# Substitutions in a minibinder against a Mesorhizobium cofactor biosynthesis protein

The binder covers a surface of helices, loops and a short strand on a dinitrogenase iron-molybdenum cofactor biosynthesis domain-containing protein from an unclassified Mesorhizobium. Much of this surface is nonpolar, with charged side chains alongside. All structures and effects on binding are computed, not measured.

Target sequence: MPINQAVVLLGFREAKVFLLKGFMKNDVEIRFIHDRSLIRSCDGQKGKGTERHDFFRDVVRSLDRSLEWLILGNRSSCFGLLMYICHQNLESRVVGVEPIDMPTDADVLSRARDYFAKHDEVVAWQQLAEHGSDC

Starting binder, 65 residues: SEIFSFIKVIFKMSKNGSISELIRLRKKFRSLYEIAEKKGLPSVIFVKSLLIIVDLIIDYKLENQ

Modelled complex:
Amino acid sequence: MPINQAVVLLGFREAKVFLLKGFMKNDVEIRFIHDRSLIRSCDGQKGKGTERHDFFRDVVRSLDRSLEWLILGNRSSCFGLLMYICHQNLESRVVGVEPIDMPTDADVLSRARDYFAKHDEVVAWQQLAEHGSDC
Amino acid sequence: SEIFSFIKVIFKMSKNGSISELIRLRKKFRSLYEIAEKKGLPSVIFVKSLLIIVDLIIDYKLENQ
Repeated sequence: MPINQAVVLLGFREAKVFLLKGFMKNDVEIRFIHDRSLIRSCDGQKGKGTERHDFFRDVVRSLDRSLEWLILGNRSSCFGLLMYICHQNLESRVVGVEPIDMPTDADVLSRARDYFAKHDEVVAWQQLAEHGSDC
Repeated sequence: SEIFSFIKVIFKMSKNGSISELIRLRKKFRSLYEIAEKKGLPSVIFVKSLLIIVDLIIDYKLENQ
């Protein structure tokens, strides 16, 4: 089954990734990505551009098989991941970004359903316009 | 699609644009959001996300004053 859509729920030190199968809304694979920076030394002075870089890289790697991404979570993590995604030139995969506080899994999936359905509708309209099927 | 490349343009403005320019952009996106939402347009999710991204960038620039 191809994995076309994914939702990431970002905490500060961890991410929960929901991999959605395109035909069945109930076919969801869940993965956890953990920020390993807690292992570094106590005198680790934060250099510019080094905060959580490895964490965001790991998150994007877990999303790599999916073509469409919804980003949820706290504000700072959403911003950080977006900056990383843009630096990697992968922003075209982003369908939406919405900061949200401690949603349930059901809340995440309900929002994802709405975002992806509307995104699919927009894409369908674009494809019709590009093929010039209407004068 | 051109829609998704717009995020990169907004991030470029974070480096080059003033907070005043970003606030004006946010106002325009808010107006578009209200129209899209009222008409039930599916593009509302895109405008909503652009609003959120601009707001995040404004917060970032204010923190680094």

On the binder's first helix, I7 meets target V94, K8 pairs with target E91, and F11 rests against target F79, L82, M83 and C86. Its third helix follows the target strand from G96 to P99 and forms salt bridges with target E98 and R75. Each round modifies the working design, the best binder so far, and is compared with it.

## Round 1: I52->T/Y60->W

With I52->T/Y60->W, predicted binding is essentially unchanged, and the pair is not kept. The smaller T52 retains target P99 but gives up V97 and E98, while W60 lies against target F79 as the tyrosine did.

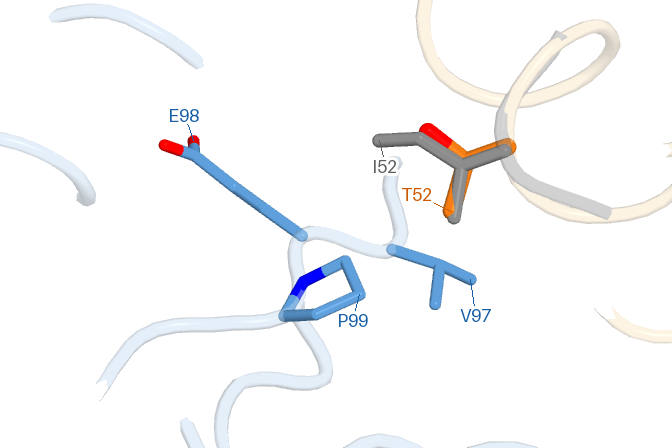
I52->T with target V97, E98 and P99, showing the old side chain in gray, the new one in orange and target residues in blue. The close-ups each come from a single predicted structure, whose polar contacts are dashed; a bond that most other predictions lack is treated as absent in the text.

## Round 2: S1->Y/P42->M

S1->Y/P42->M is expected to hurt binding severely. Beforehand, the terminal S1 has no stable partner, and P42 in the third helix touches target K118, E121 and V122. The variant cannot be placed reliably on the target, so contacts cannot show which substitution is responsible.

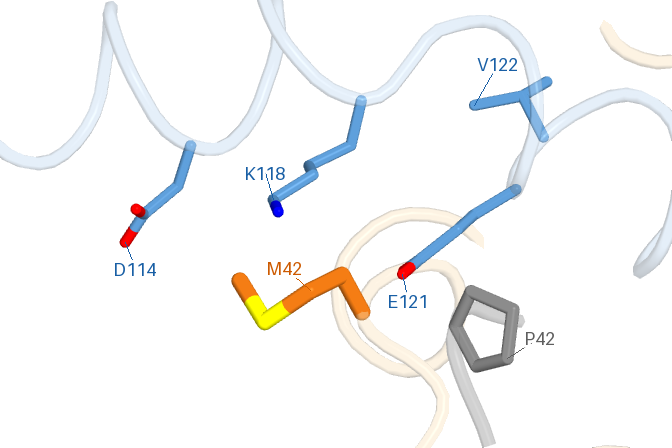
P42->M with target D114, K118, E121 and V122.

## Round 3: I7->V/K8->I

The I7->V/K8->I variant is predicted to bind much more weakly. V7 no longer reaches target V94. I8 still touches target E91 but forms neither the salt bridge to it nor the hydrogen bond to N89. The binder shifts, and both the nonpolar and polar losses may contribute.

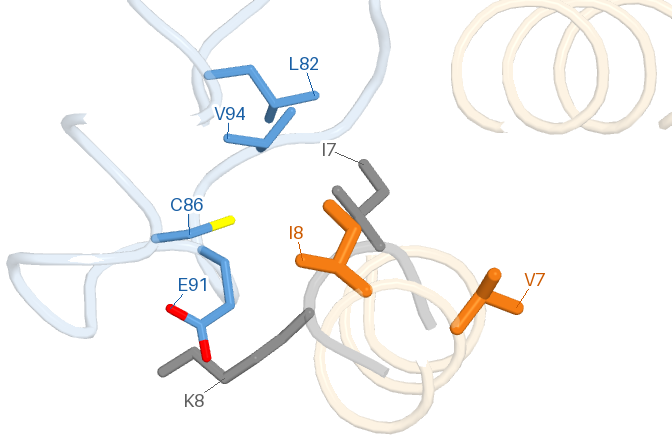
K8->I and I7->V with target L82, C86, E91 and V94, the old binder superimposed on the new pose.

## Round 4: I7->V/P42->V

I7->V/P42->V is predicted to destabilize the complex greatly. V7 exchanges target V94 for E91, and V42 keeps target E121 while losing K118 and V122. Both V7 variants lose V94, suggesting that isoleucine's extra carbon matters, although neither tests it alone.

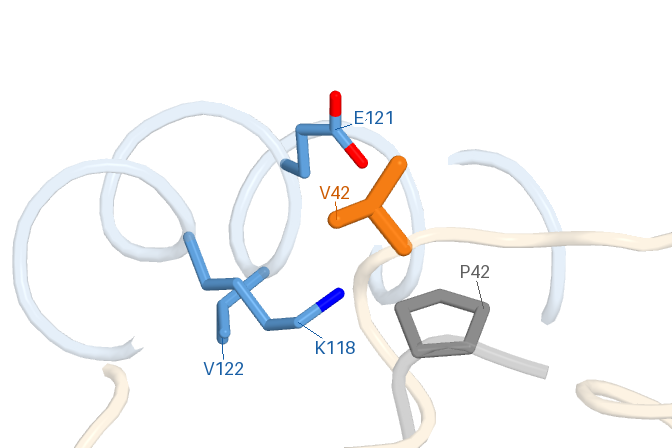
P42->V with target K118, E121 and V122.

## Round 5: K8->R/I57->F

K8->R/I57->F improves predicted binding, and both substitutions enter the working design. R8 preserves the salt bridge to target E91, though here it lacks lysine's hydrogen bond to N89. In the third helix, I57 only grazes target F79, whereas F57 lies against F79, L82 and M83. Binder F11 meanwhile leaves target F79 and L82 and gains H87.

Fuller coverage of the nonpolar patch by the new ring is a plausible cause, but arginine may share the credit.

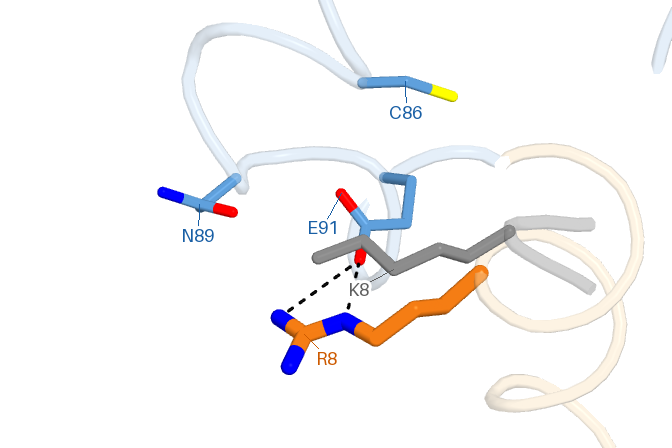
K8->R with target C86, N89 and E91.

## Round 6: L56->M

With L56->M alone, the binder is predicted to bind more tightly, and the substitution is carried forward. M56 keeps leucine's contacts with target R75 and F79 and adds V97 and P99, although binder F57 loses target L82. The longer, flexible side chain appears better suited to spanning the target's helix and strand.

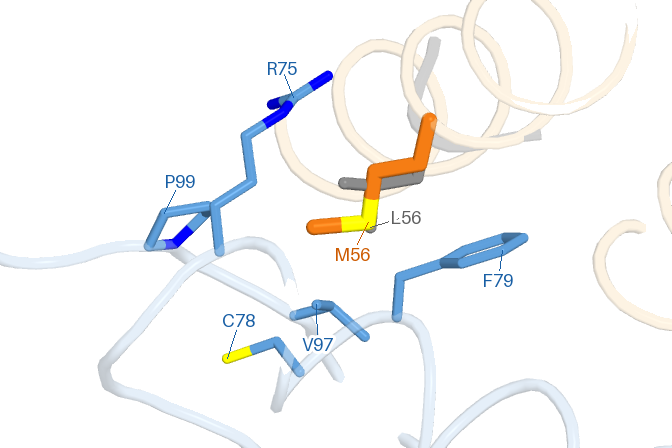
L56->M with target R75, C78, F79, V97 and P99.

## Round 7: F57->Y

Predicted binding is reduced by F57->Y. Both rings contact target F79 and M83, so a change of partners does not explain the loss. The added hydroxyl may be costly to remove from water beside these nonpolar side chains.

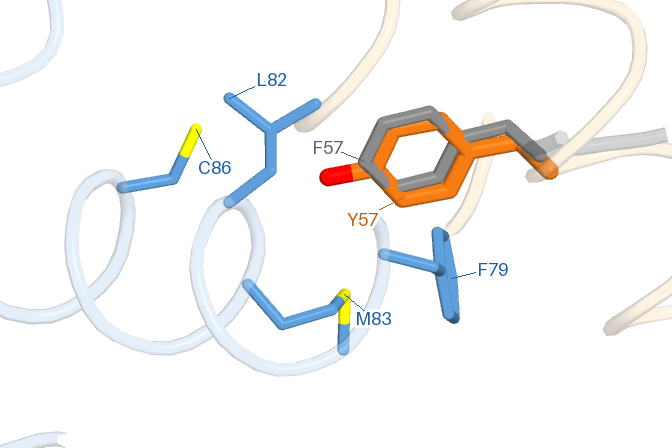
F57->Y with target F79, L82, M83 and C86.

## Round 8: F11->L/Y60->F

F11->L/Y60->F sharply reduces predicted binding. L11 keeps target C86 but trades M83 and H87 for E91, and F60 holds target F79 without M83. Binder R8 also loses its salt bridge. Poorer coverage of M83 and the lost charge pair could each be responsible.

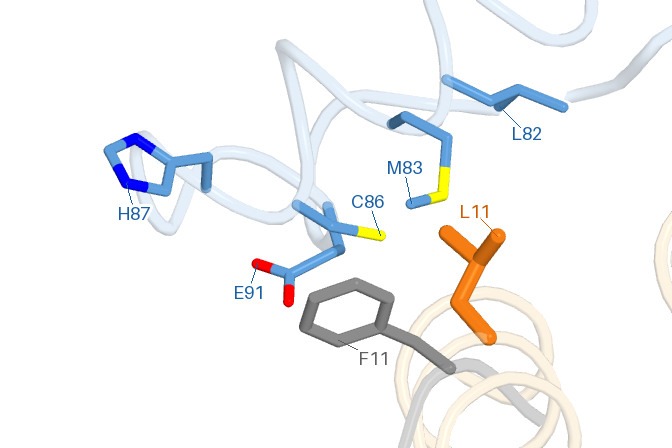
F11->L with target L82, M83, C86, H87 and E91.

## Round 9: K12->N/F46->H

K12->N/F46->H is predicted to stabilize the complex, and this variant becomes the working design. Position 12 has no persistent target contact before or after. In the third helix, F46 rests on target V95, whereas H46 hydrogen-bonds to the backbone of V95 and Y115 and lies against Y115 and W125. The binder shifts, bringing its I3 onto target W125 and its F4 onto target V94 and V95.

Histidine probably suits this site by combining a flat ring with nitrogens that can engage the backbone, though its effect is not separated from that of N12.

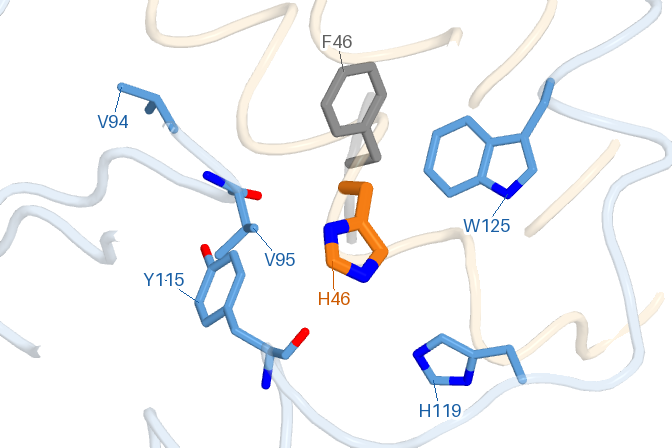
F46->H with target V94, V95, Y115, H119 and W125.

## Round 10: L32->A/F57->I

The L32->A/F57->I variant is predicted to bind more weakly. Shortening L32 in the second helix removes its contact with target L128. I57 still reaches target F79 and M83, presumably covering them less fully than the ring. Either substitution could account for the decline.

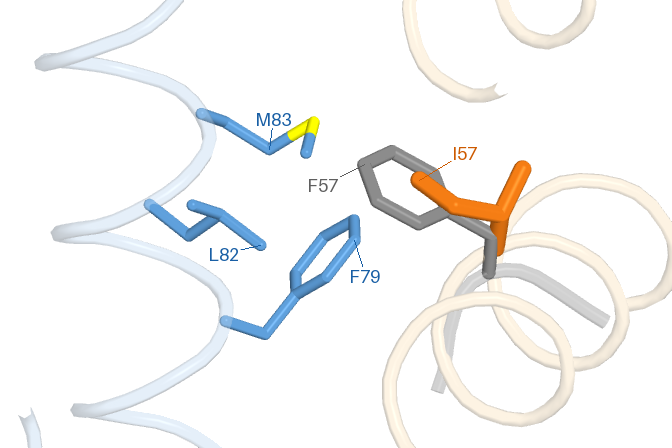
F57->I with target F79, L82 and M83.

## Round 11: P42->A

P42->A leaves predicted binding about the same, and proline stays. Alanine keeps target H119 and loses E121. In the current pose, neither the proline ring nor its contact with E121 seems essential.

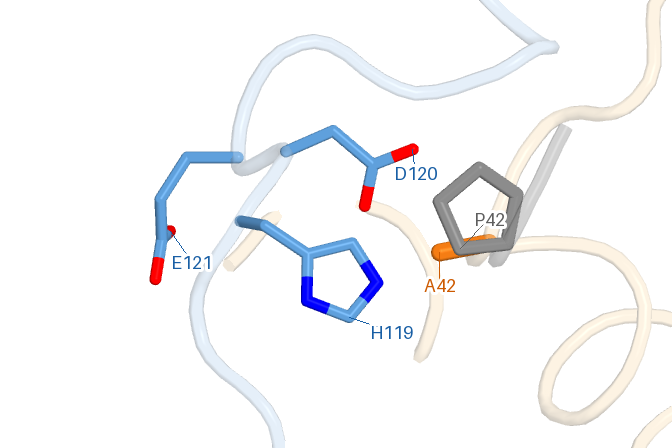
P42->A with target H119, D120 and E121.

## Round 12: I35->Q

I35->Q is expected to make little difference and is not adopted. Neither side chain at this second-helix position engages the target consistently, which may explain why a polar residue is tolerated.

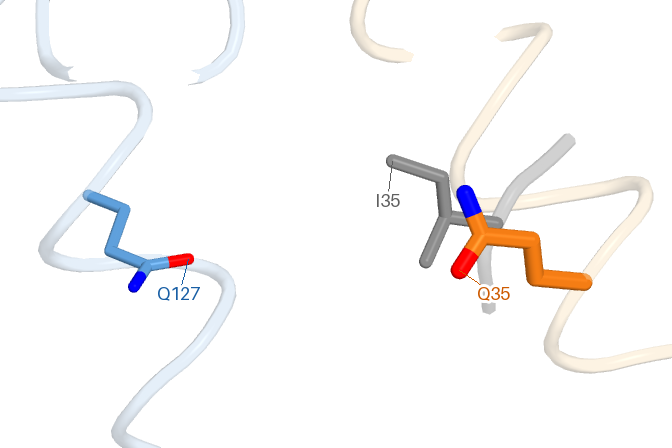
I35->Q with target Q127.

## Round 13: I7->Q/I52->L

With I7->Q/I52->L, predicted binding is greatly reduced. I7 rests on target E91 and V94, whereas Q7 touches V95 and hydrogen-bonds to the backbone of V94 and V95. L52 adds target V97 to its contact with P99.

However, binder F4 loses target V94, and binder R8 loses the hydrogen bonds it now makes to target N89 and the C86 backbone. The new bonds apparently fail to offset this disturbance along the first helix.

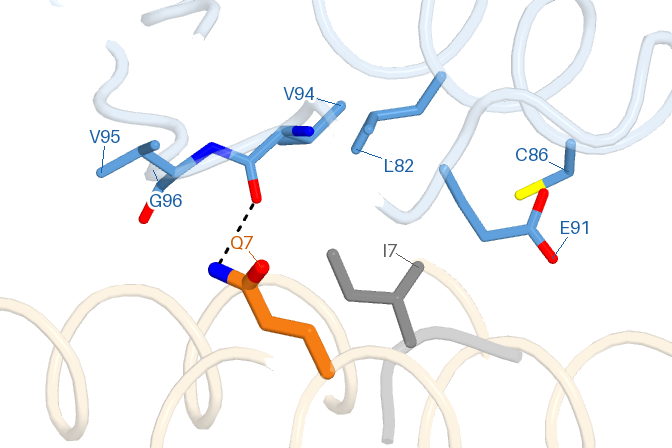
I7->Q with target E91, V94, V95 and G96.

## Round 14: F4->E/F57->W

F4->E/F57->W is predicted to destabilize the complex markedly. E4 gives up the ring's contacts with target V94 and V95 and sits near target E68, where the negative charges probably repel. W57 retains target F79 and M83, but the binder shifts, and the added bulk may also play a part.

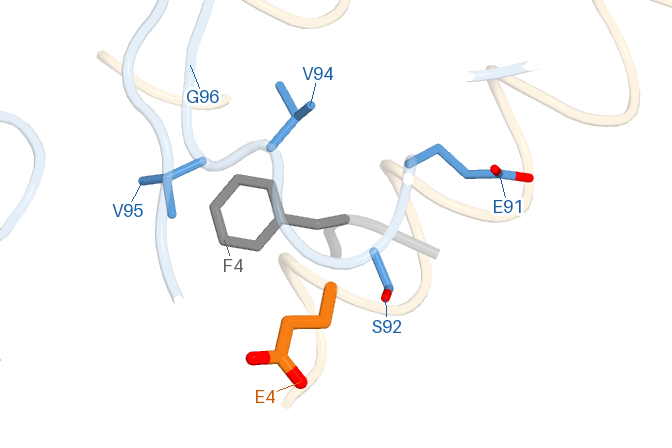
F4->E with target E91, S92, V94 and V95.

## Round 15: F4->Y/I53->L

F4->Y/I53->L is expected to hurt considerably. Y4 keeps target V94 and V95 and adds a hydrogen bond to E68, while L53 retains target L82 and V97. These contacts do not explain the drop. The cause may lie nearby, as binder I7 leaves target E91 and V94 for V95, and binder R8 loses its bond to the target C86 backbone.

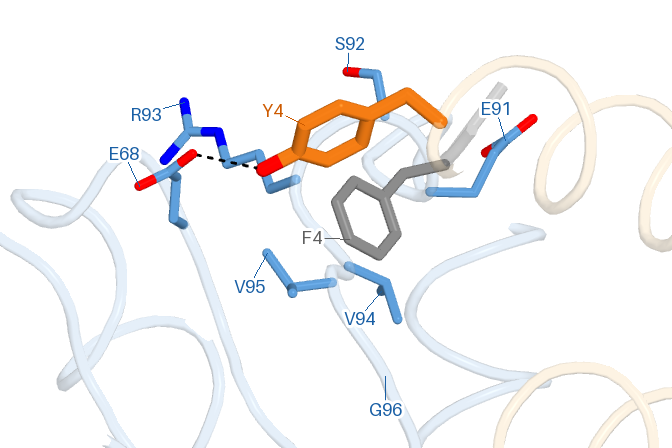
F4->Y with target E68, E91, V94 and V95.

## Round 16: I35->N/S49->L

Predicted binding is about unchanged by I35->N/S49->L, so the working design stands. Position 35 still has no regular partner. S49 touches target G96 and hydrogen-bonds to the V97 backbone, whereas L49 lies along V95, G96 and V97 in a shifted pose. The added packing may compensate for the lost bond.

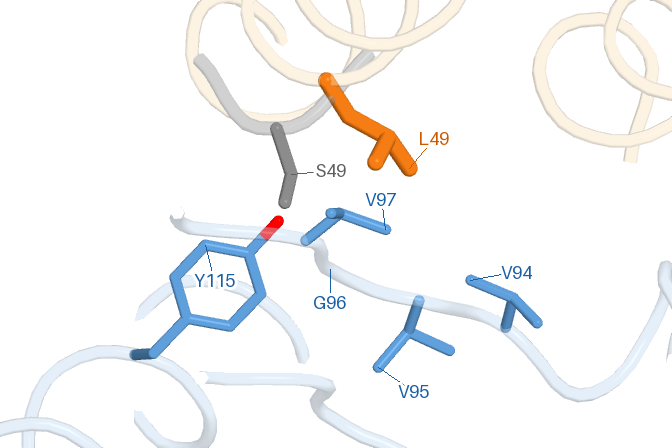
S49->L with target V95, G96, V97 and Y115.

## Final design

The best design carries K8->R/K12->N/F46->H/L56->M/I57->F. It is predicted to bind much more tightly than the starting binder, and its interface is modelled with confidence.

Final sequence: SEIFSFIRVIFNMSKNGSISELIRLRKKFRSLYEIAEKKGLPSVIHVKSLLIIVDMFIDYKLENQ

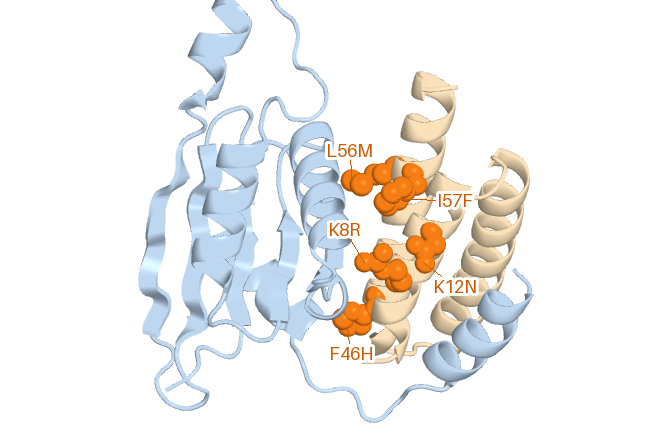
The final complex, with the target in pale blue, the binder in pale orange and side chains that differ from the start as orange spheres.

## What the target wants from a binder

The predictions favor broad nonpolar coverage of the target helix bearing F79 and M83, supplied by binder F11, F57 and Y60, with a flexible methionine at 56 reaching across to the strand. M56 over leucine and F57 over tyrosine are the preferences shown by single substitutions; the others are inferred from pairs.

On the first helix, the favored arrangement has nonpolar F4 and I7 against target V94, and a positive residue at 8 beside target E91. Position 46 appears to suit a ring that can hydrogen-bond to the target backbone. Position 35 tolerates polar residues, 42 tolerates alanine, and 49 seems to accept serine or leucine.

The predictions argue against a hydroxyl on the ring at 57. Less certainly, they disfavor glutamate or tyrosine at 4, a shorter or polar residue at 7, loss of the charge at 8 or the ring at 11, and methionine or valine at 42. They also suggest that a new hydrogen bond is no gain when it comes at the expense of neighboring contacts.